Biochemist: The target is TrfA from Piscirickettsia: MPVSQPVWAIQTSTFRVQSSLYSIKNKANQRRIYNQEQIPSIGPYHIILTGEELLQYDLAVLYSIIHKGQQTNPTANKINISIAEILQALQSSDGSSQRKAIHRSIERNAQMQIYLQSAHKNYQFNQIEFFDFNKITKNYSITLAKEHFELEKAHPCQINLFTRNALAQGLTSWLYGFIISSTEQALQLSMDQLRILCGAEIKNHYAFKGCVARSIEILQKINLIEANWAINQQNILQLTRKQPTNSLQNMPSRLINLT

The starting nanobody, numbered sequentially along the chain, is: QVQLQESGGGLVQAGGSLRLSCAASAASLSLYNVGWYRQAPGKERAAAAAASGLGKTYAADSVKGRFTISRDNAKNTVYLQMNSLKPEDTAVYYCAAELAATAAETYWGQGTQVTVSS

Predicted starting complex, target first:
């Protein structure tokens, strides 16, 4: 019998969470249209986009799809998922506007062409290569880019999707992904670096600093970071990640996958 | 590492109620996402209800409105209040906990049997 692990974990790649690829812009604002435009990022890739701007909500939709695939067949890039399953993962109410928003998000993820340039290898792909929606069964058949698997191996990170989808989809969810994906325990980032990396449109640096502080307080409450964080007089955010426990002795995760 | 102990299972007639308890030791549950999973004979183990460390809750469609998950931090205990029980709710119920920030590890209780007679 297959065993549902706390199946809220997803394996992903750092480029999605260490950049403005999925920006924090409010969804009510007009989305940019990129034409071979480089976006802010850190890590190994320069990221060049062609397509309609993606927001944190669009990452929540994509991650819900990736999560379904990793739970059912982690070696395949084809995923079957109903629109109801996506709504449940998002912890969303179910109405025509919510279903339309999901469909448009899948379209945006499928239409965004991503070029990743690094010292070792370049990639060109769309996150979703193909999708089909069955109006009778309300099921999507989604094909993820095959590059997905190689990118996860090259620069991996693990995200708790139940926790991430419980956060406000904006600065807080972006900071969660940025911090959890860091290989460094101690982080120092200026407010200017953060504003640029997360894709903020807020010009008032005092207002942005306040938003960051409020988001970090939430992340402290879930024990992601140590309580001694601060934004210093040079407007540098200083924080220390809490290390996760490394024990696997309670329930072997690989044996739970005896599907 | 957290250790979980379920209690409160048993035999109940349809329409009745039960309250399951999951007592934790060795760590505070406040750091964890917690949930109740159930496995009926011949079926896969599935989530019945869950609560995040941020206070968001989840309930499967089959139990929505009937099952309520809650926690008592002073007692380091998670509860599942099951009302309006149906024969199809018959299963072994497992308590589970995972760290809220990372999902790096999952800890399981031993399970408690719930049987609903018609």

Structural biologist: Every structure and effect on binding here is a presumably reasonable guess from a prediction, and none is measured.

Biochemist: What does A101F do in the binder's CDR3?

Structural biologist: It is predicted to destabilize the complex severely. Ala101 touches the target's Leu224, and its backbone hydrogen-bonds to the target's Tyr176. With phenylalanine, no reliable binding arrangement emerges, perhaps because the ring lacks room.

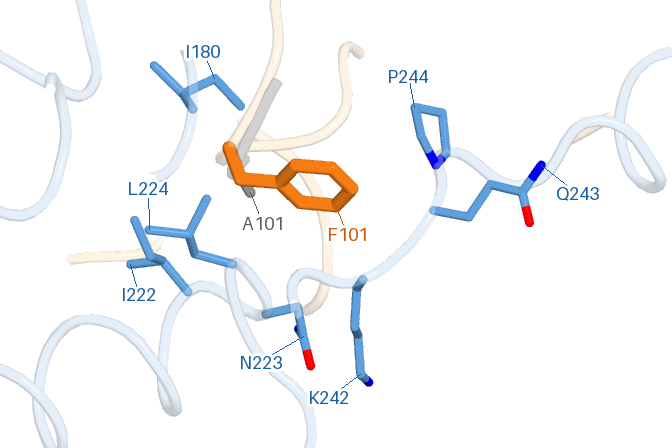
A101F near the target's Ile180, Ile222 and Leu224, with the old side chain gray, the new one orange and target residues blue. Each close-up shows one of several predicted models, with close polar atoms joined by dashes; some don't hold up in repeat predictions, and the text doesn't count them.

Biochemist: And S52K, in CDR2?

Structural biologist: A large predicted destabilization. Ser52 rests against the target's Phe162, whereas the lysine mutant has no dependable placement. A long, charged side chain may fit poorly beside that ring.

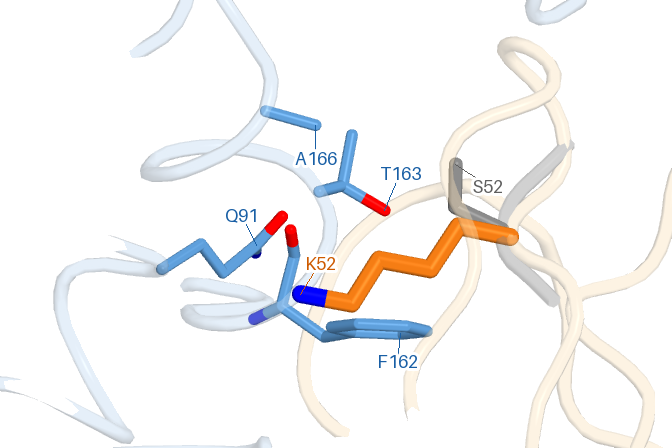
S52K overlaid on the parent's pose, near the target's Phe162, Thr163 and Ala166.

Biochemist: How does A100Y fare in CDR3?

Structural biologist: The complex is predicted to be much less stable. Ala100 makes backbone hydrogen bonds to the target's Asn160 and Thr163. Tyrosine leaves the docking uncertain, possibly because its bulk prevents so close an approach.

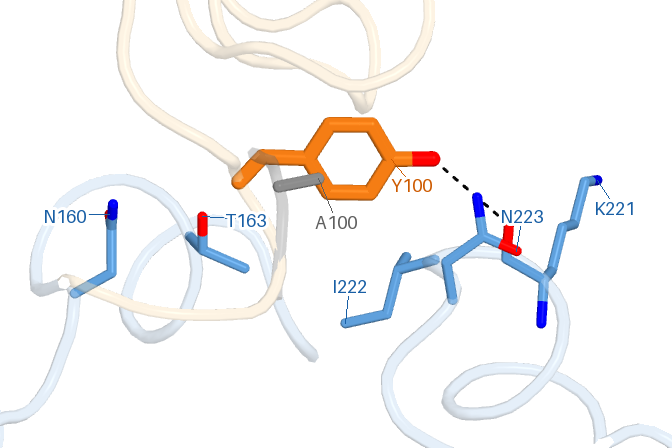
A100Y near the target's Asn160, Thr163 and Ile222.

Biochemist: What about S52L?

Structural biologist: It is predicted to destabilize the complex greatly. Leucine could in principle suit the target's Phe162, yet serine's contact gives way to an uncertain pose. Lysine's charge therefore seems an insufficient explanation, and size a likelier one.

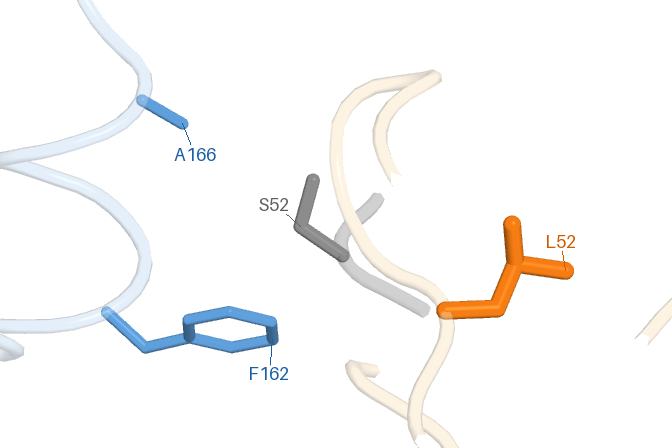
S52L overlaid on the parent's pose, beside the target's Phe162 and Ala166.

Biochemist: What happens with A101I?

Structural biologist: Strong destabilization is predicted. Alanine's contacts with the target's Tyr176 and Leu224 have no trustworthy counterpart in this mutant. Branched isoleucine, like phenylalanine, may be too large.

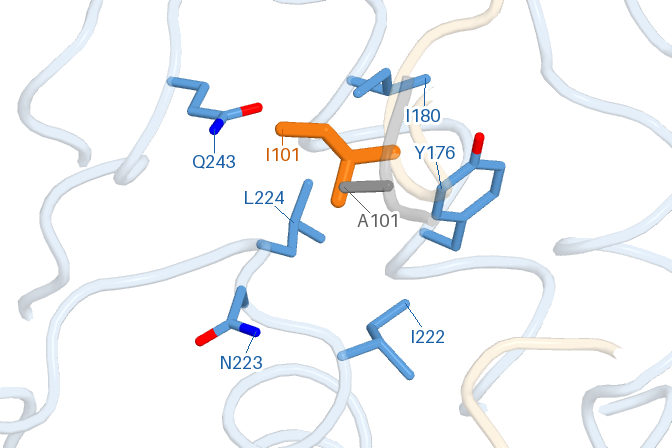
A101I near the target's Tyr176, Ile222 and Leu224.

Biochemist: And S52M?

Structural biologist: This is predicted to destabilize the complex sharply, with no convincing pose. Even flexible methionine apparently cannot replace serine against the target's Phe162, again suggesting limited space.

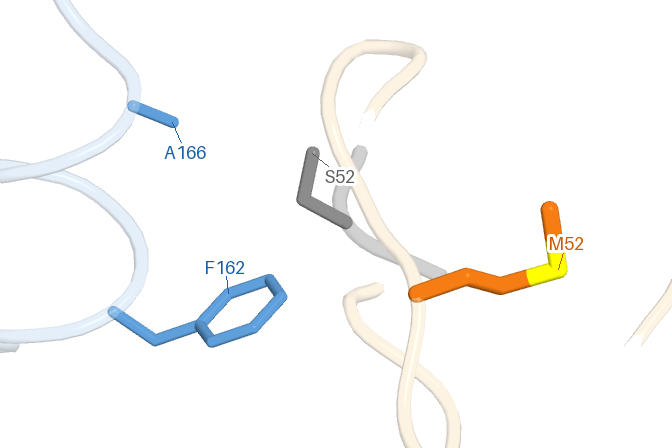
S52M beside the target's Phe162 and Ala166.

Biochemist: What does A101S give?

Structural biologist: Predicted stability is essentially unchanged. Serine keeps the backbone bond to the target's Tyr176 and the contact with Leu224, and also reaches Ile222. The binder's Ala103 additionally meets the target's Gln158. A small side chain seems sufficient here, but without a gain the parent sequence keeps alanine.

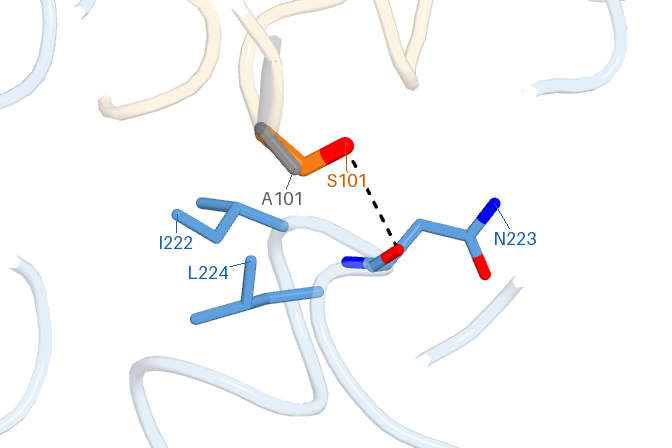
A101S beside the target's Ile222, Asn223 and Leu224.

Biochemist: How about Y107I, toward the end of CDR3?

Structural biologist: It is predicted to be neutral. Neither tyrosine nor isoleucine touches the target consistently, and the binder's Ala103 again picks up the target's Gln158 without evident benefit.

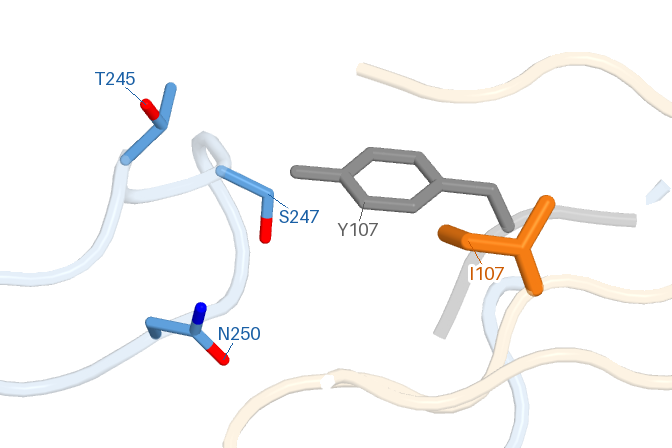
Y107I with the target's Thr245, Ser247 and Asn250.

Biochemist: And Y107E?

Structural biologist: Predicted stability stays about level. Glutamate also finds no lasting partner, and the same Ala103 contact appears. This position seems tolerant of very different chemistry. The parent sequence remains the starting one.

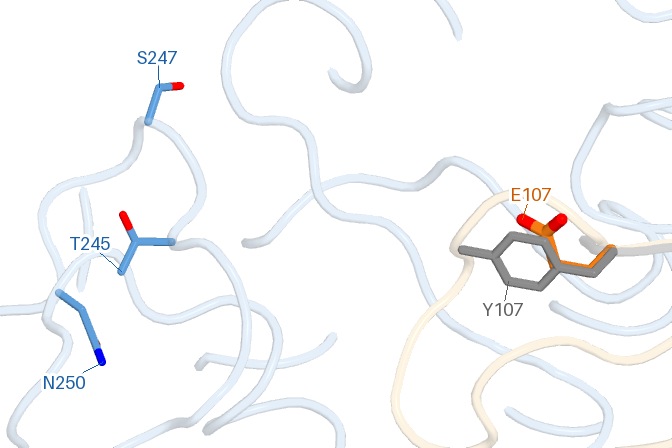
Y107E with the target's Thr245, Ser247 and Asn250.

Biochemist: What does E98D do in CDR3?

Structural biologist: It is predicted to stabilize the complex, and joins the parent sequence. Both acids lie against the target's Trp8 and hydrogen-bond to its Asn160, so the partners don't explain the gain. Aspartate, one methylene shorter, may hold that arrangement with less flexibility.

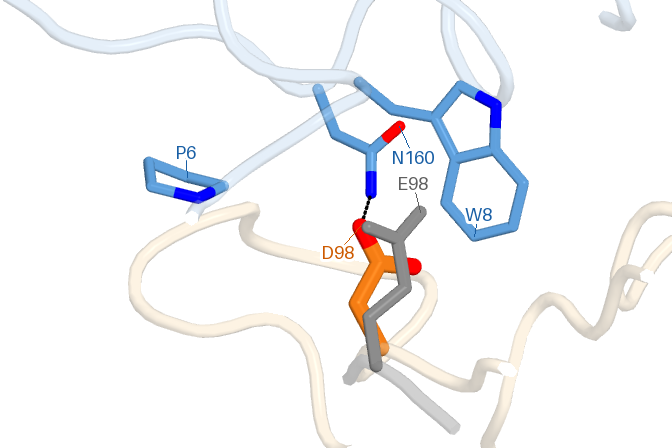
E98D near the target's Pro6, Trp8 and Asn160.

Biochemist: With Asp98 in place, what about N33A in CDR1?

Structural biologist: The prediction is a major destabilization. Asn33 touches the target's Trp8 and Phe162 and hydrogen-bonds to Asn160 and Thr163. Alanine keeps the aromatic contacts but loses those bonds, and the binder's Asp98 and Thr102 also lose theirs to Asn160.

Some contacts form instead: the binder's Ala50 meets Trp8, Asp98 bonds to Trp8's backbone, and Ala100's backbone bonds to Asn160. They apparently cannot replace a polar network organized by the asparagine's amide.

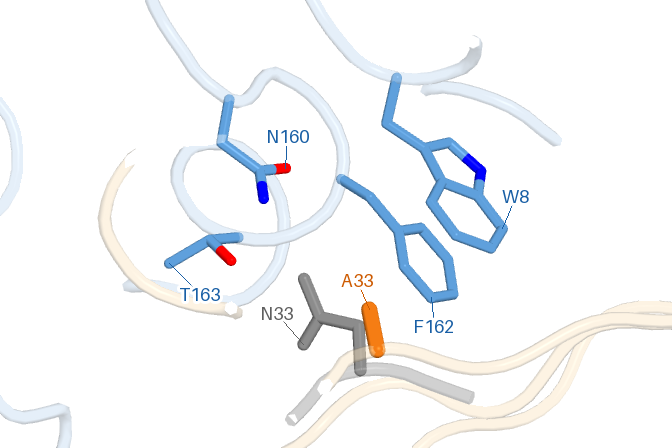
N33A among the target's Trp8, Asn160, Phe162 and Thr163.

Biochemist: And S28D, also in CDR1?

Structural biologist: The complex is predicted to become more stable, so Asp28 is carried forward with Asp98. Neither serine nor aspartate has a persistent target contact, which leaves the gain unexplained. An effect on loop shape is one possibility.

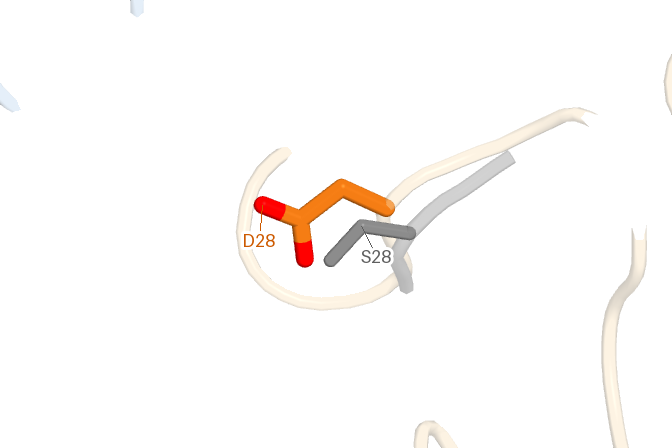
S28D, with no target residue close enough to draw.

Biochemist: What comes of A97V, at the start of CDR3?

Structural biologist: It is predicted to destabilize the complex. Ala97 only grazes the target's Trp8, and valine makes no regular contact. The binder's Tyr37 gains a hydrogen bond to Trp8, but Asn33 and Asp98 lose touch with that residue, and Asn33 loses its bond to the target's Asn160. The extra bulk may displace these neighbors.

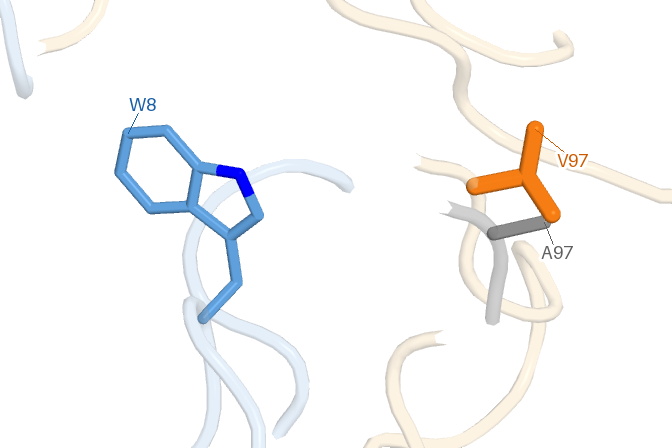
A97V beside the target's Trp8.

Biochemist: How does N33Y turn out?

Structural biologist: Heavy destabilization is predicted. Asparagine's contacts with the target's Trp8, Asn160, Phe162 and Thr163 give way to an unresolved pose. Since alanine also fares badly, the site probably needs both compact size and the amide's hydrogen bonds.

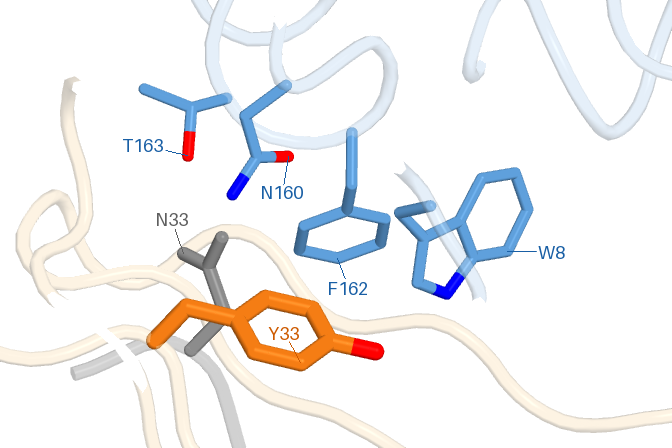
N33Y among the target's Trp8, Asn160, Phe162 and Thr163.

Biochemist: What about G53A, in CDR2?

Structural biologist: This edit is predicted to stabilize the complex and enters the parent sequence. Neither residue engages the target steadily, so contacts offer no explanation. Alanine restricts the backbone more than glycine and might steady the loop between the binder's Ser52 and Leu54.

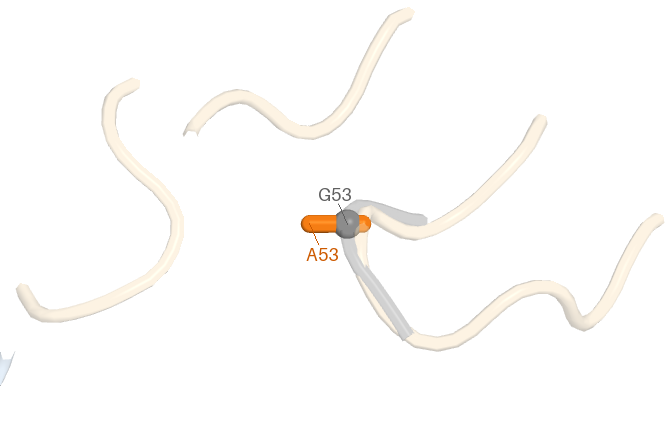
G53A, with no target residue close enough to draw.

Biochemist: And D98E on that background?

Structural biologist: Restoring glutamate is predicted to destabilize the complex substantially, so aspartate stays. The contact with the target's Trp8 and the bond to Asn160 both persist. The partners again don't explain the difference, but both comparisons favor the shorter acid.

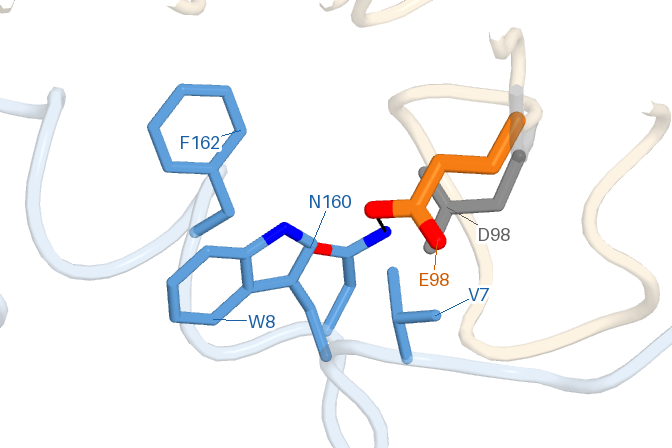
D98E near the target's Val7, Trp8, Asn160 and Phe162.

Biochemist: Which design is best overall?

Structural biologist: The one with S28D+G53A+E98D, predicted to form a far more stable complex than the start, with a confidently modelled interface: QVQLQESGGGLVQAGGSLRLSCAASAADLSLYNVGWYRQAPGKERAAAAAASALGKTYAADSVKGRFTISRDNAKNTVYLQMNSLKPEDTAVYYCAADLAATAAETYWGQGTQVTVSS

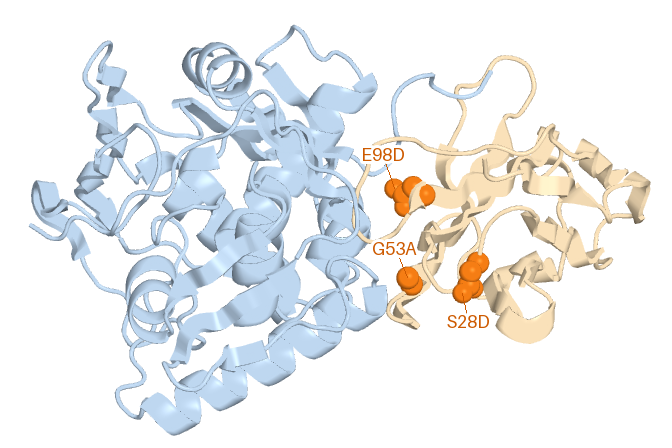
The final complex, target pale blue and binder pale orange, with the side chains changed by S28D+G53A+E98D as orange spheres.

Biochemist: So what does this target want from a binder?

Structural biologist: The predictions favor a close fit around the target's Trp8, Asn160, Phe162 and Thr163, with asparagine at binder position 33 and aspartate at 98. The backbone of binder residues 99 to 102 hydrogen-bonds to the target's Asn160, Thr163 and Tyr176. Small side chains are favored at the tight spots: serine at 52, alanine at 97 and 100, and alanine or serine at 101.

The binder's Leu54 meets the target's Ala166, Leu167 and Ile222, Tyr58 meets Gln88 and Phe162, and Tyr37, Thr106 and Trp108 meet Val7, though no edit tests these. Away from the contacts, Asp28 and Ala53 are favored, while 107 is permissive. The predictions argue against adding bulk at the tight spots, lengthening the acid at 98, or replacing the amide at 33.